Scientist: The target is a prolyl oligopeptidase family protein from Deinococcus, possibly just one domain of it.

Target sequence: MNKARLGMWGHSMGGHITLRAMVVSPDIKAGVVWAGVVGPYDLLFKALPQWGRGDPNDPRARLLATLGRPERNPAAYRAISPNAYLADLRGRPLQLHHATGDTHVPYSLSQSLASSLKAAGQPVTFYTYAGDNHDLSRNLKAALDRSIAFFKTHL

Starting minibinder: MRFRRERRDELLDLLRRAAGLLFPDSDFVIVAEFVLDGLRILAFRVKDHPEYSYFMIVDRDDDDEEEER

The structures and outcomes discussed here come from a prediction model rather than measurement, so real binding may differ.

What happens with Y52W+E66I, both in binder loops?

Colleague: Predicted binding is about the same, so neither change is kept. Tryptophan retains Tyr52's contact with the target's Met13 and also reaches Pro59, to no apparent benefit. Position 66 makes no lasting contact either way.

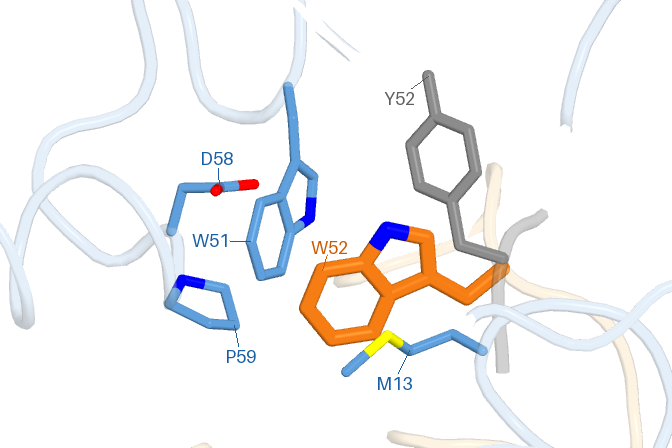
Y52W near the target's Met13, Trp51, Asp58 and Pro59, with the old side chain gray, the new one orange and target residues blue. Only one of the repeated predictions is pictured each time, with dashes for its possible hydrogen bonds; only those that persist from model to model count as bonds in the text.

Scientist: And L21V, just after the binder's helix?

Colleague: It is predicted to be harmless, but no improvement. Leucine rests against the target's Leu63 and Ile80. The shorter valine keeps Ile80 and trades Leu63 for Arg20, so leucine's reach seems dispensable.

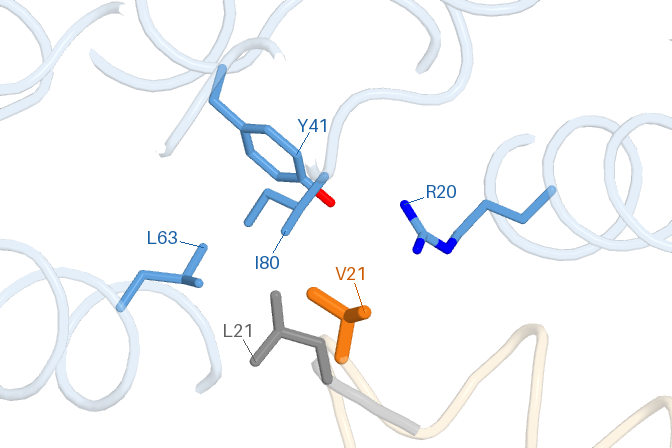
L21V beside the target's Arg20, Tyr41, Leu63 and Ile80.

Scientist: What about F23M+L39H+M56L?

Colleague: That variant is a poorer predicted binder. Met23 lacks phenylalanine's contact with the target's Met13, and the more polar His39 gives up Ile148 and Phe151. Leu56 still pairs with the target's Trp9. Lost hydrophobic contact is a plausible cause, though no single change can be blamed.

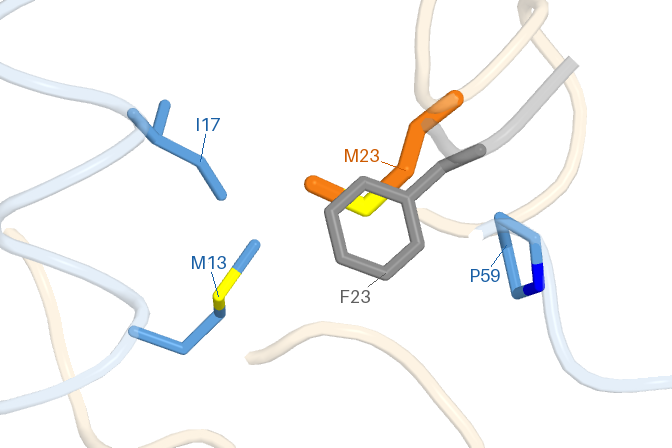
F23M with the target's Met13, Ile17 and Pro59.

Scientist: How does L15T+M56Q fare?

Colleague: It is computed to be unfavorable. In the binder's helix, Leu15 lies against the target's Met8, whereas threonine only grazes Ile17. Gln56, in the third strand, keeps the backbone hydrogen bond and contact with the target's Trp9. Both changes add polarity at hydrophobic sites, so either could be responsible.

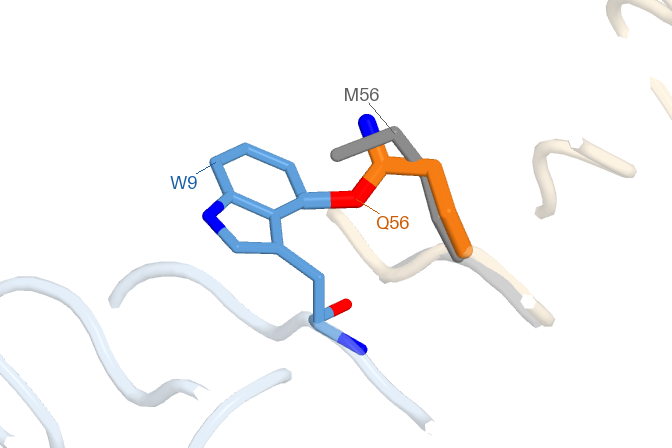
M56Q next to the target's Trp9.

Scientist: What does the loop change H49T do?

Colleague: It makes little predicted difference. Histidine hydrogen-bonds to the backbone of the target's Asn57, while threonine leans on Pro59 instead. That bond appears expendable, and the starting design remains the best design so far.

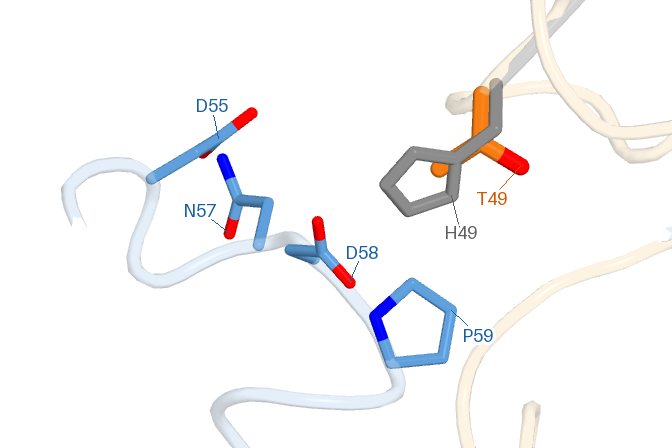
H49T near the target's Asp55, Asn57, Asp58 and Pro59.

Scientist: And E66I by itself?

Colleague: It is computed to be neutral. Neither glutamate nor isoleucine engages the target from this spot in the binder's tail, which probably explains the indifference.

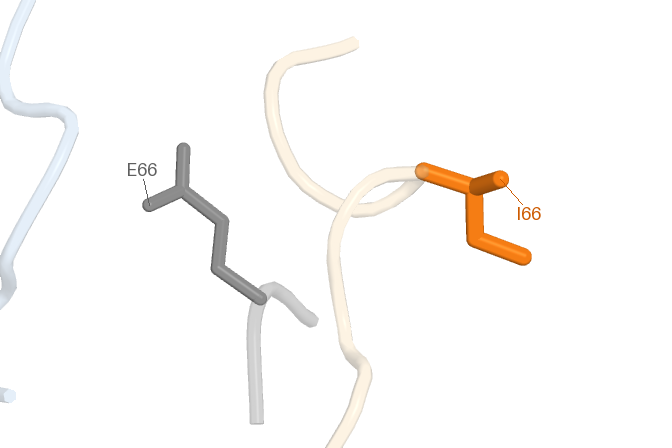
E66I, with the old binder overlaid on the new pose and no target residue close enough to draw.

Scientist: What comes of D37A+D48Y+Y52S, all in loops?

Colleague: There is no clear predicted gain or loss, so none is kept. Ala37 gives up aspartate's salt bridge and backbone hydrogen bond to the target's Lys152. Ser52 exchanges contact with the target's Met13 for a backbone hydrogen bond to His11, and position 48 stays off the interface. The salt bridge may be unimportant, or its loss may be offset.

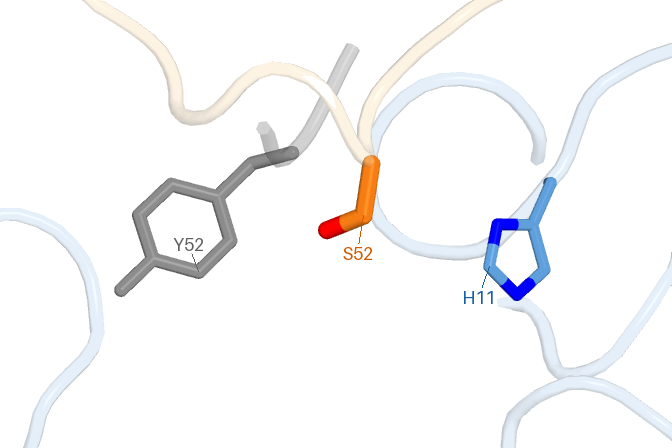
Y52S by the target's His11, with the old binder overlaid on the new pose.

Scientist: How about L22I?

Colleague: Predicted binding holds steady. In the loop after the helix, leucine touches the target's Met13, His16, Tyr41 and Pro59. Isoleucine keeps only His16 and Pro59, suggesting that a hydrophobic residue of this size suffices without an exact fit.

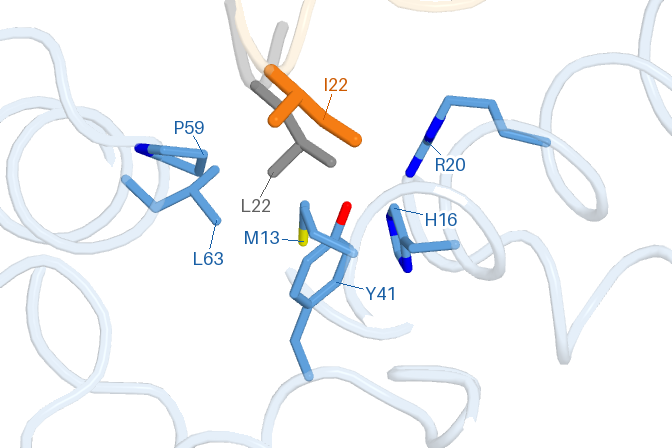
L22I among the target's Met13, His16, Arg20, Tyr41, Pro59 and Leu63.

Scientist: And F23E, next door?

Colleague: This change is predicted to diminish binding. Phenylalanine sits against the target's Met13, Ile17 and Pro59, and glutamate holds on to none of them. The binder's Leu21 and Pro24 also lose contacts. A carboxylate is costly to remove from water, so it probably suits this nonpolar patch badly.

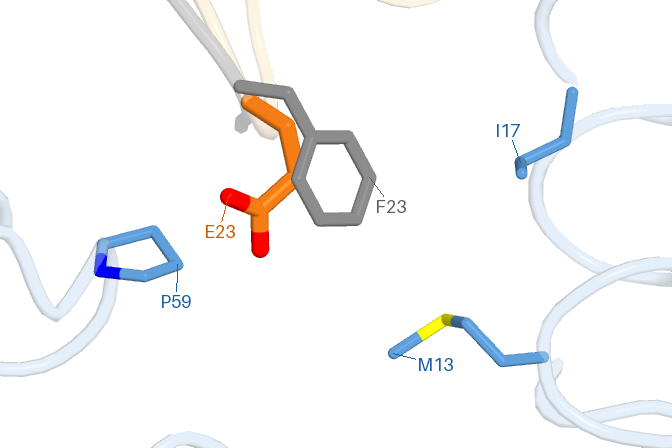
F23E with the target's Met13, Ile17 and Pro59.

Scientist: What about L21Q+D37G+F55Y?

Colleague: The variant is computed to be on a par with the start and is not kept. Gln21 only brushes the target, and Gly37 keeps the backbone bond to the target's Lys152 without the salt bridge. Tyr55, in the third strand, still meets the target's Gly14 and Ile17 but loses Met8. The contacts don't explain why these losses cost so little.

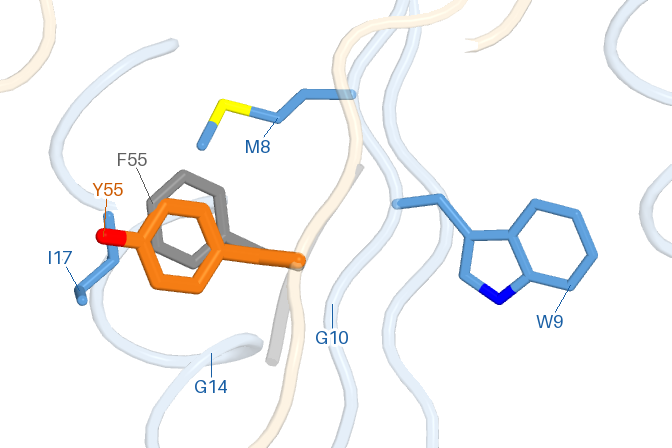
F55Y near the target's Met8, Trp9, Gly10, Gly14 and Ile17.

Scientist: And F55V alone?

Colleague: That is a predicted gain, and it becomes the best design so far. Phenylalanine presses against the target's Met8, Gly14 and Ile17. Valine touches the target only lightly, but the binder's Phe28 now reaches Ile17. Perhaps a ring crowds this site, while the small, strand-favoring valine lets its neighbors settle.

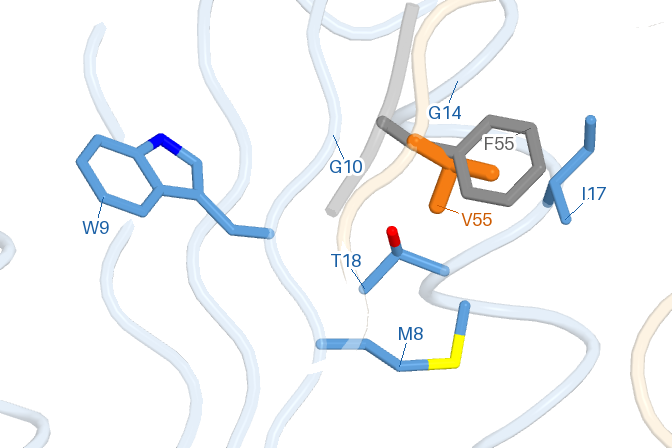
F55V amid the target's Met8, Trp9, Gly10, Gly14, Ile17 and Thr18.

Scientist: With Val55 in place, what does L39W+M56L do?

Colleague: The pair is predicted to be harmful. Trp39, in the second strand, keeps the target's Phe151 and adds Lys152 and Leu155, but loses Ile148, as do the binder's Leu36 and Asp37. Leu56 preserves methionine's contacts. The bulky ring may displace this region, although the changes are not separated.

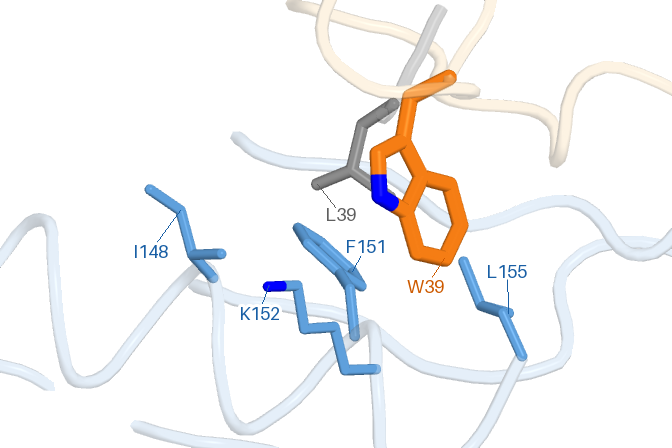
L39W with the target's Ile148, Phe151, Lys152 and Leu155.

Scientist: How does F23L+D25W turn out?

Colleague: Predicted binding hardly moves, so both are left behind. Of phenylalanine's partners on the target, Leu23 keeps only Pro59. Trp25 replaces the salt bridge to the target's Arg62 with another Pro59 contact. Position 23 seems able to do without a ring, at least alongside tryptophan.

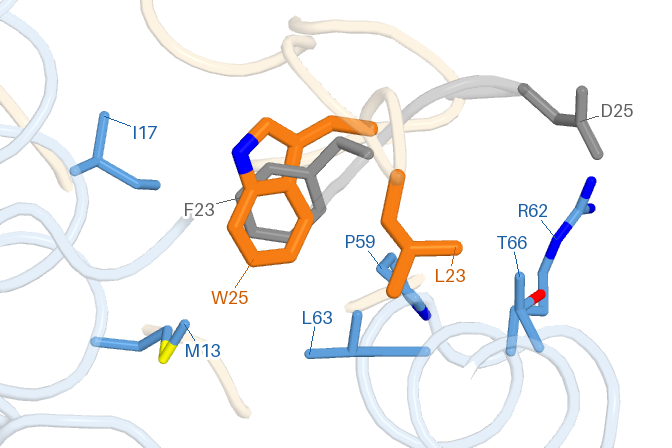
F23L and D25W near the target's Met13, Ile17, Pro59 and Arg62, with the old binder overlaid on the new pose.

Scientist: And S53T, in the third strand?

Colleague: It is predicted to be harmless, with no gain. Serine just skims the target's Gly14, whereas threonine rests against His11 and hydrogen-bonds to it, including its backbone. The new bonds may merely replace bonds to water.

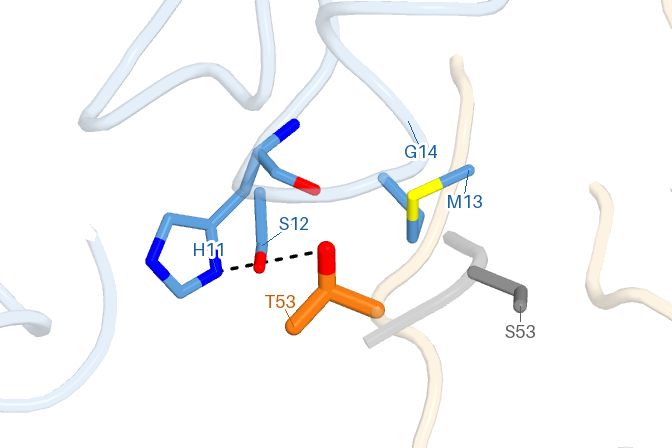
S53T beside the target's His11, Ser12, Met13 and Gly14.

Scientist: What about L21T?

Colleague: The computed effect is negligible. Threonine loosens leucine's contacts with the target's Leu63 and Ile80, and the binder's Asp25 loses its salt bridge. Neither seems essential, and F55V remains the only change carried forward.

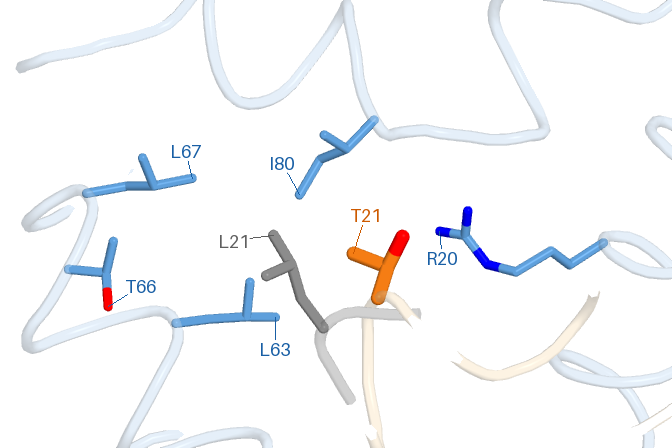
L21T near the target's Arg20, Leu63, Thr66, Leu67 and Ile80.

Scientist: What happens with L21P+H49Y+Y52P?

Colleague: Together they are predicted to boost binding, giving a new best design so far. Pro21 meets the target's Tyr41 instead of Leu63 and Ile80. Tyr49 covers the target's Met13 and Pro59, where histidine only grazed Asn57. Pro52 abandons the target's His11 and His134, which tyrosine had come to touch, and the binder's Glu51 gains a salt bridge to the target's Arg60. Stiffer loops or the new aromatic contact could help, but the credit cannot be divided.

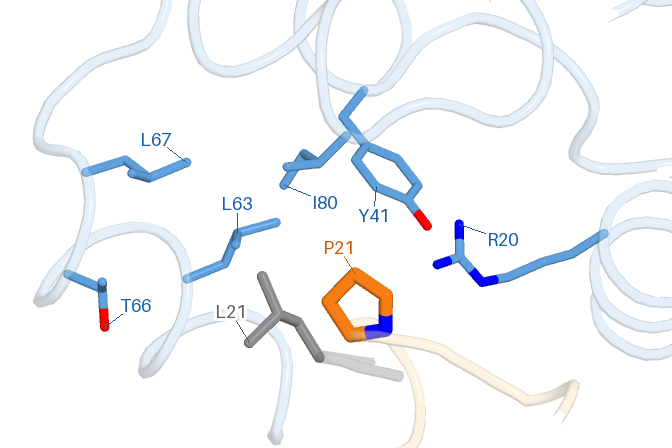
L21P among the target's Arg20, Tyr41, Leu63 and Ile80.

Scientist: And L39H on that design?

Colleague: It is a predicted loss. Leucine nestles against the target's Ile148 and Phe151, while histidine reaches only Lys152. The binder's Asp37 also loses its backbone bond, and Val58 its contact with the target's Trp9. With the change isolated, the likely lesson is that this hydrophobic site prefers a nonpolar chain of leucine's size.

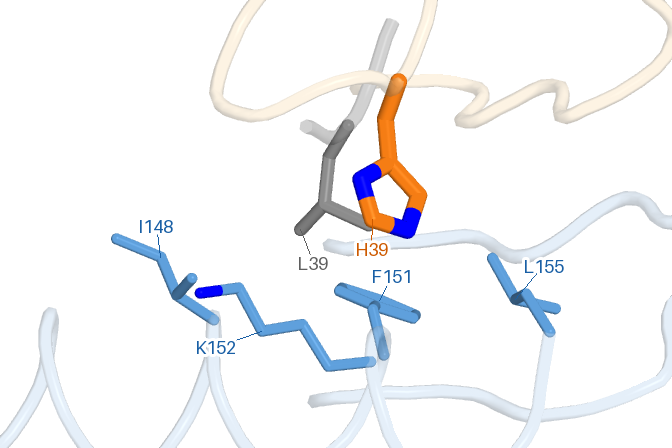
L39H with the target's Ile148, Phe151, Lys152 and Leu155.

Scientist: How about A18G+D59K?

Colleague: This variant is computed to be favorable, and both changes join the best design so far. In the helix, Gly18 turns alanine's contact with the target's Ala21 into a light touch. Lys59, in the third strand, lies against the target's Ala4, where aspartate only skimmed nearby residues. The binder's Glu10 gains a salt bridge to the target's Lys3, and its Arg17 bonds to the backbone of the target's Val24, though Glu51 loses its bridge. The helix may sit better, but neither change is isolated.

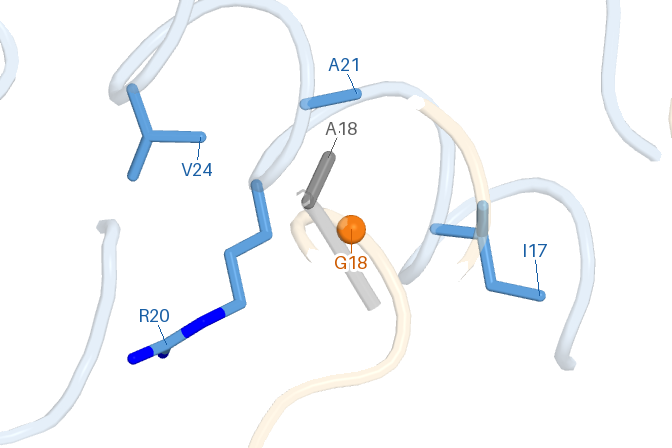
A18G facing the target's Ile17, Arg20, Ala21 and Val24.

Scientist: And L22K+F23M+E51D?

Colleague: That brings a large predicted loss, so it is dropped. Leu22 now sits among the target's His16, Tyr41, Trp51 and Arg60, and lysine leaves them all for Leu63. Met23 keeps only faint contact where phenylalanine met the target's Met13 and His16. Position 51 is off the interface before and after. Disrupting the loop's hydrophobic pair probably explains it, though the individual shares are unknown.

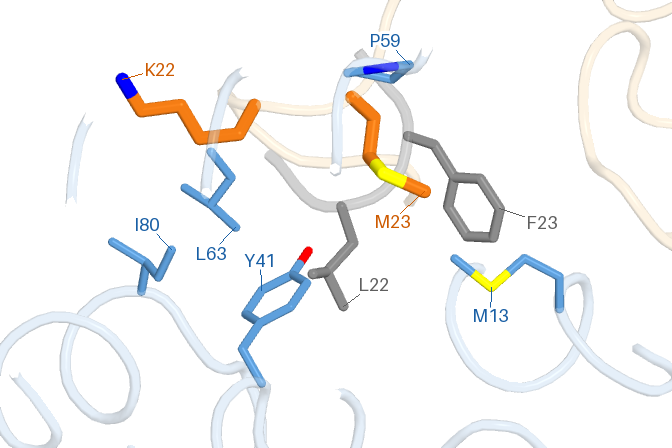
L22K and F23M near the target's Met13, Tyr41, Pro59, Leu63 and Ile80, with the old binder overlaid on the new pose.

Scientist: Which design comes out best overall?

Colleague: The one carrying A18G+L21P+H49Y+Y52P+F55V+D59K. It is a far better predicted binder than the start, with a confidently modelled interface.

Final sequence: MRFRRERRDELLDLLRRGAGPLFPDSDFVIVAEFVLDGLRILAFRVKDYPEPSYVMIVKRDDDDEEEER

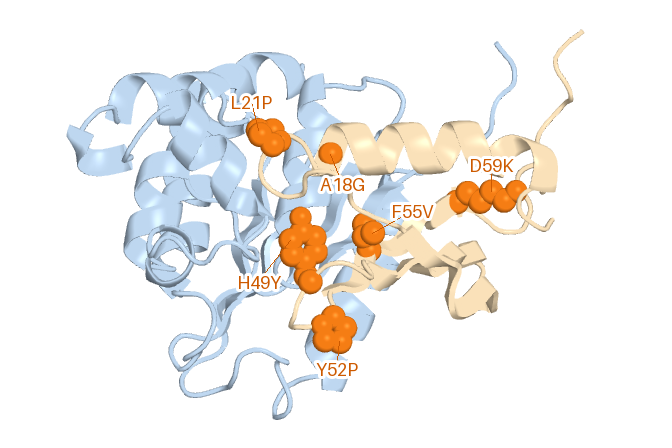
The final complex, with the target pale blue, the binder pale orange and side chains that differ from the start as orange spheres.

Scientist: So what does this target want from a binder?

Colleague: The predictions favor strand pairing flanked by hydrophobic contacts. The backbones of the binder's Tyr54, Met56 and Val58 pair with the target's His11, Trp9 and Gly7. Within that strand, position 55 does better with valine than with an aromatic ring.

On one side, they favor the binder's Leu39 against the target's Ile148 and Phe151. On the other, they favor hydrophobic residues at binder positions 22 and 23, around the target's Met13, His16 and Tyr41. Leu15 and Met56 are worth keeping, though they were only replaced in combinations. Pro21, Tyr49 and Pro52 are favored as a set, as are Gly18 and Lys59.

The predictions argue against charge at binder position 23 and probably 22, and against histidine and probably tryptophan at 39. The salt bridges from the binder's Asp25 and Asp37 appear optional, and extra hydrogen bonds at position 53 bring no computed gain.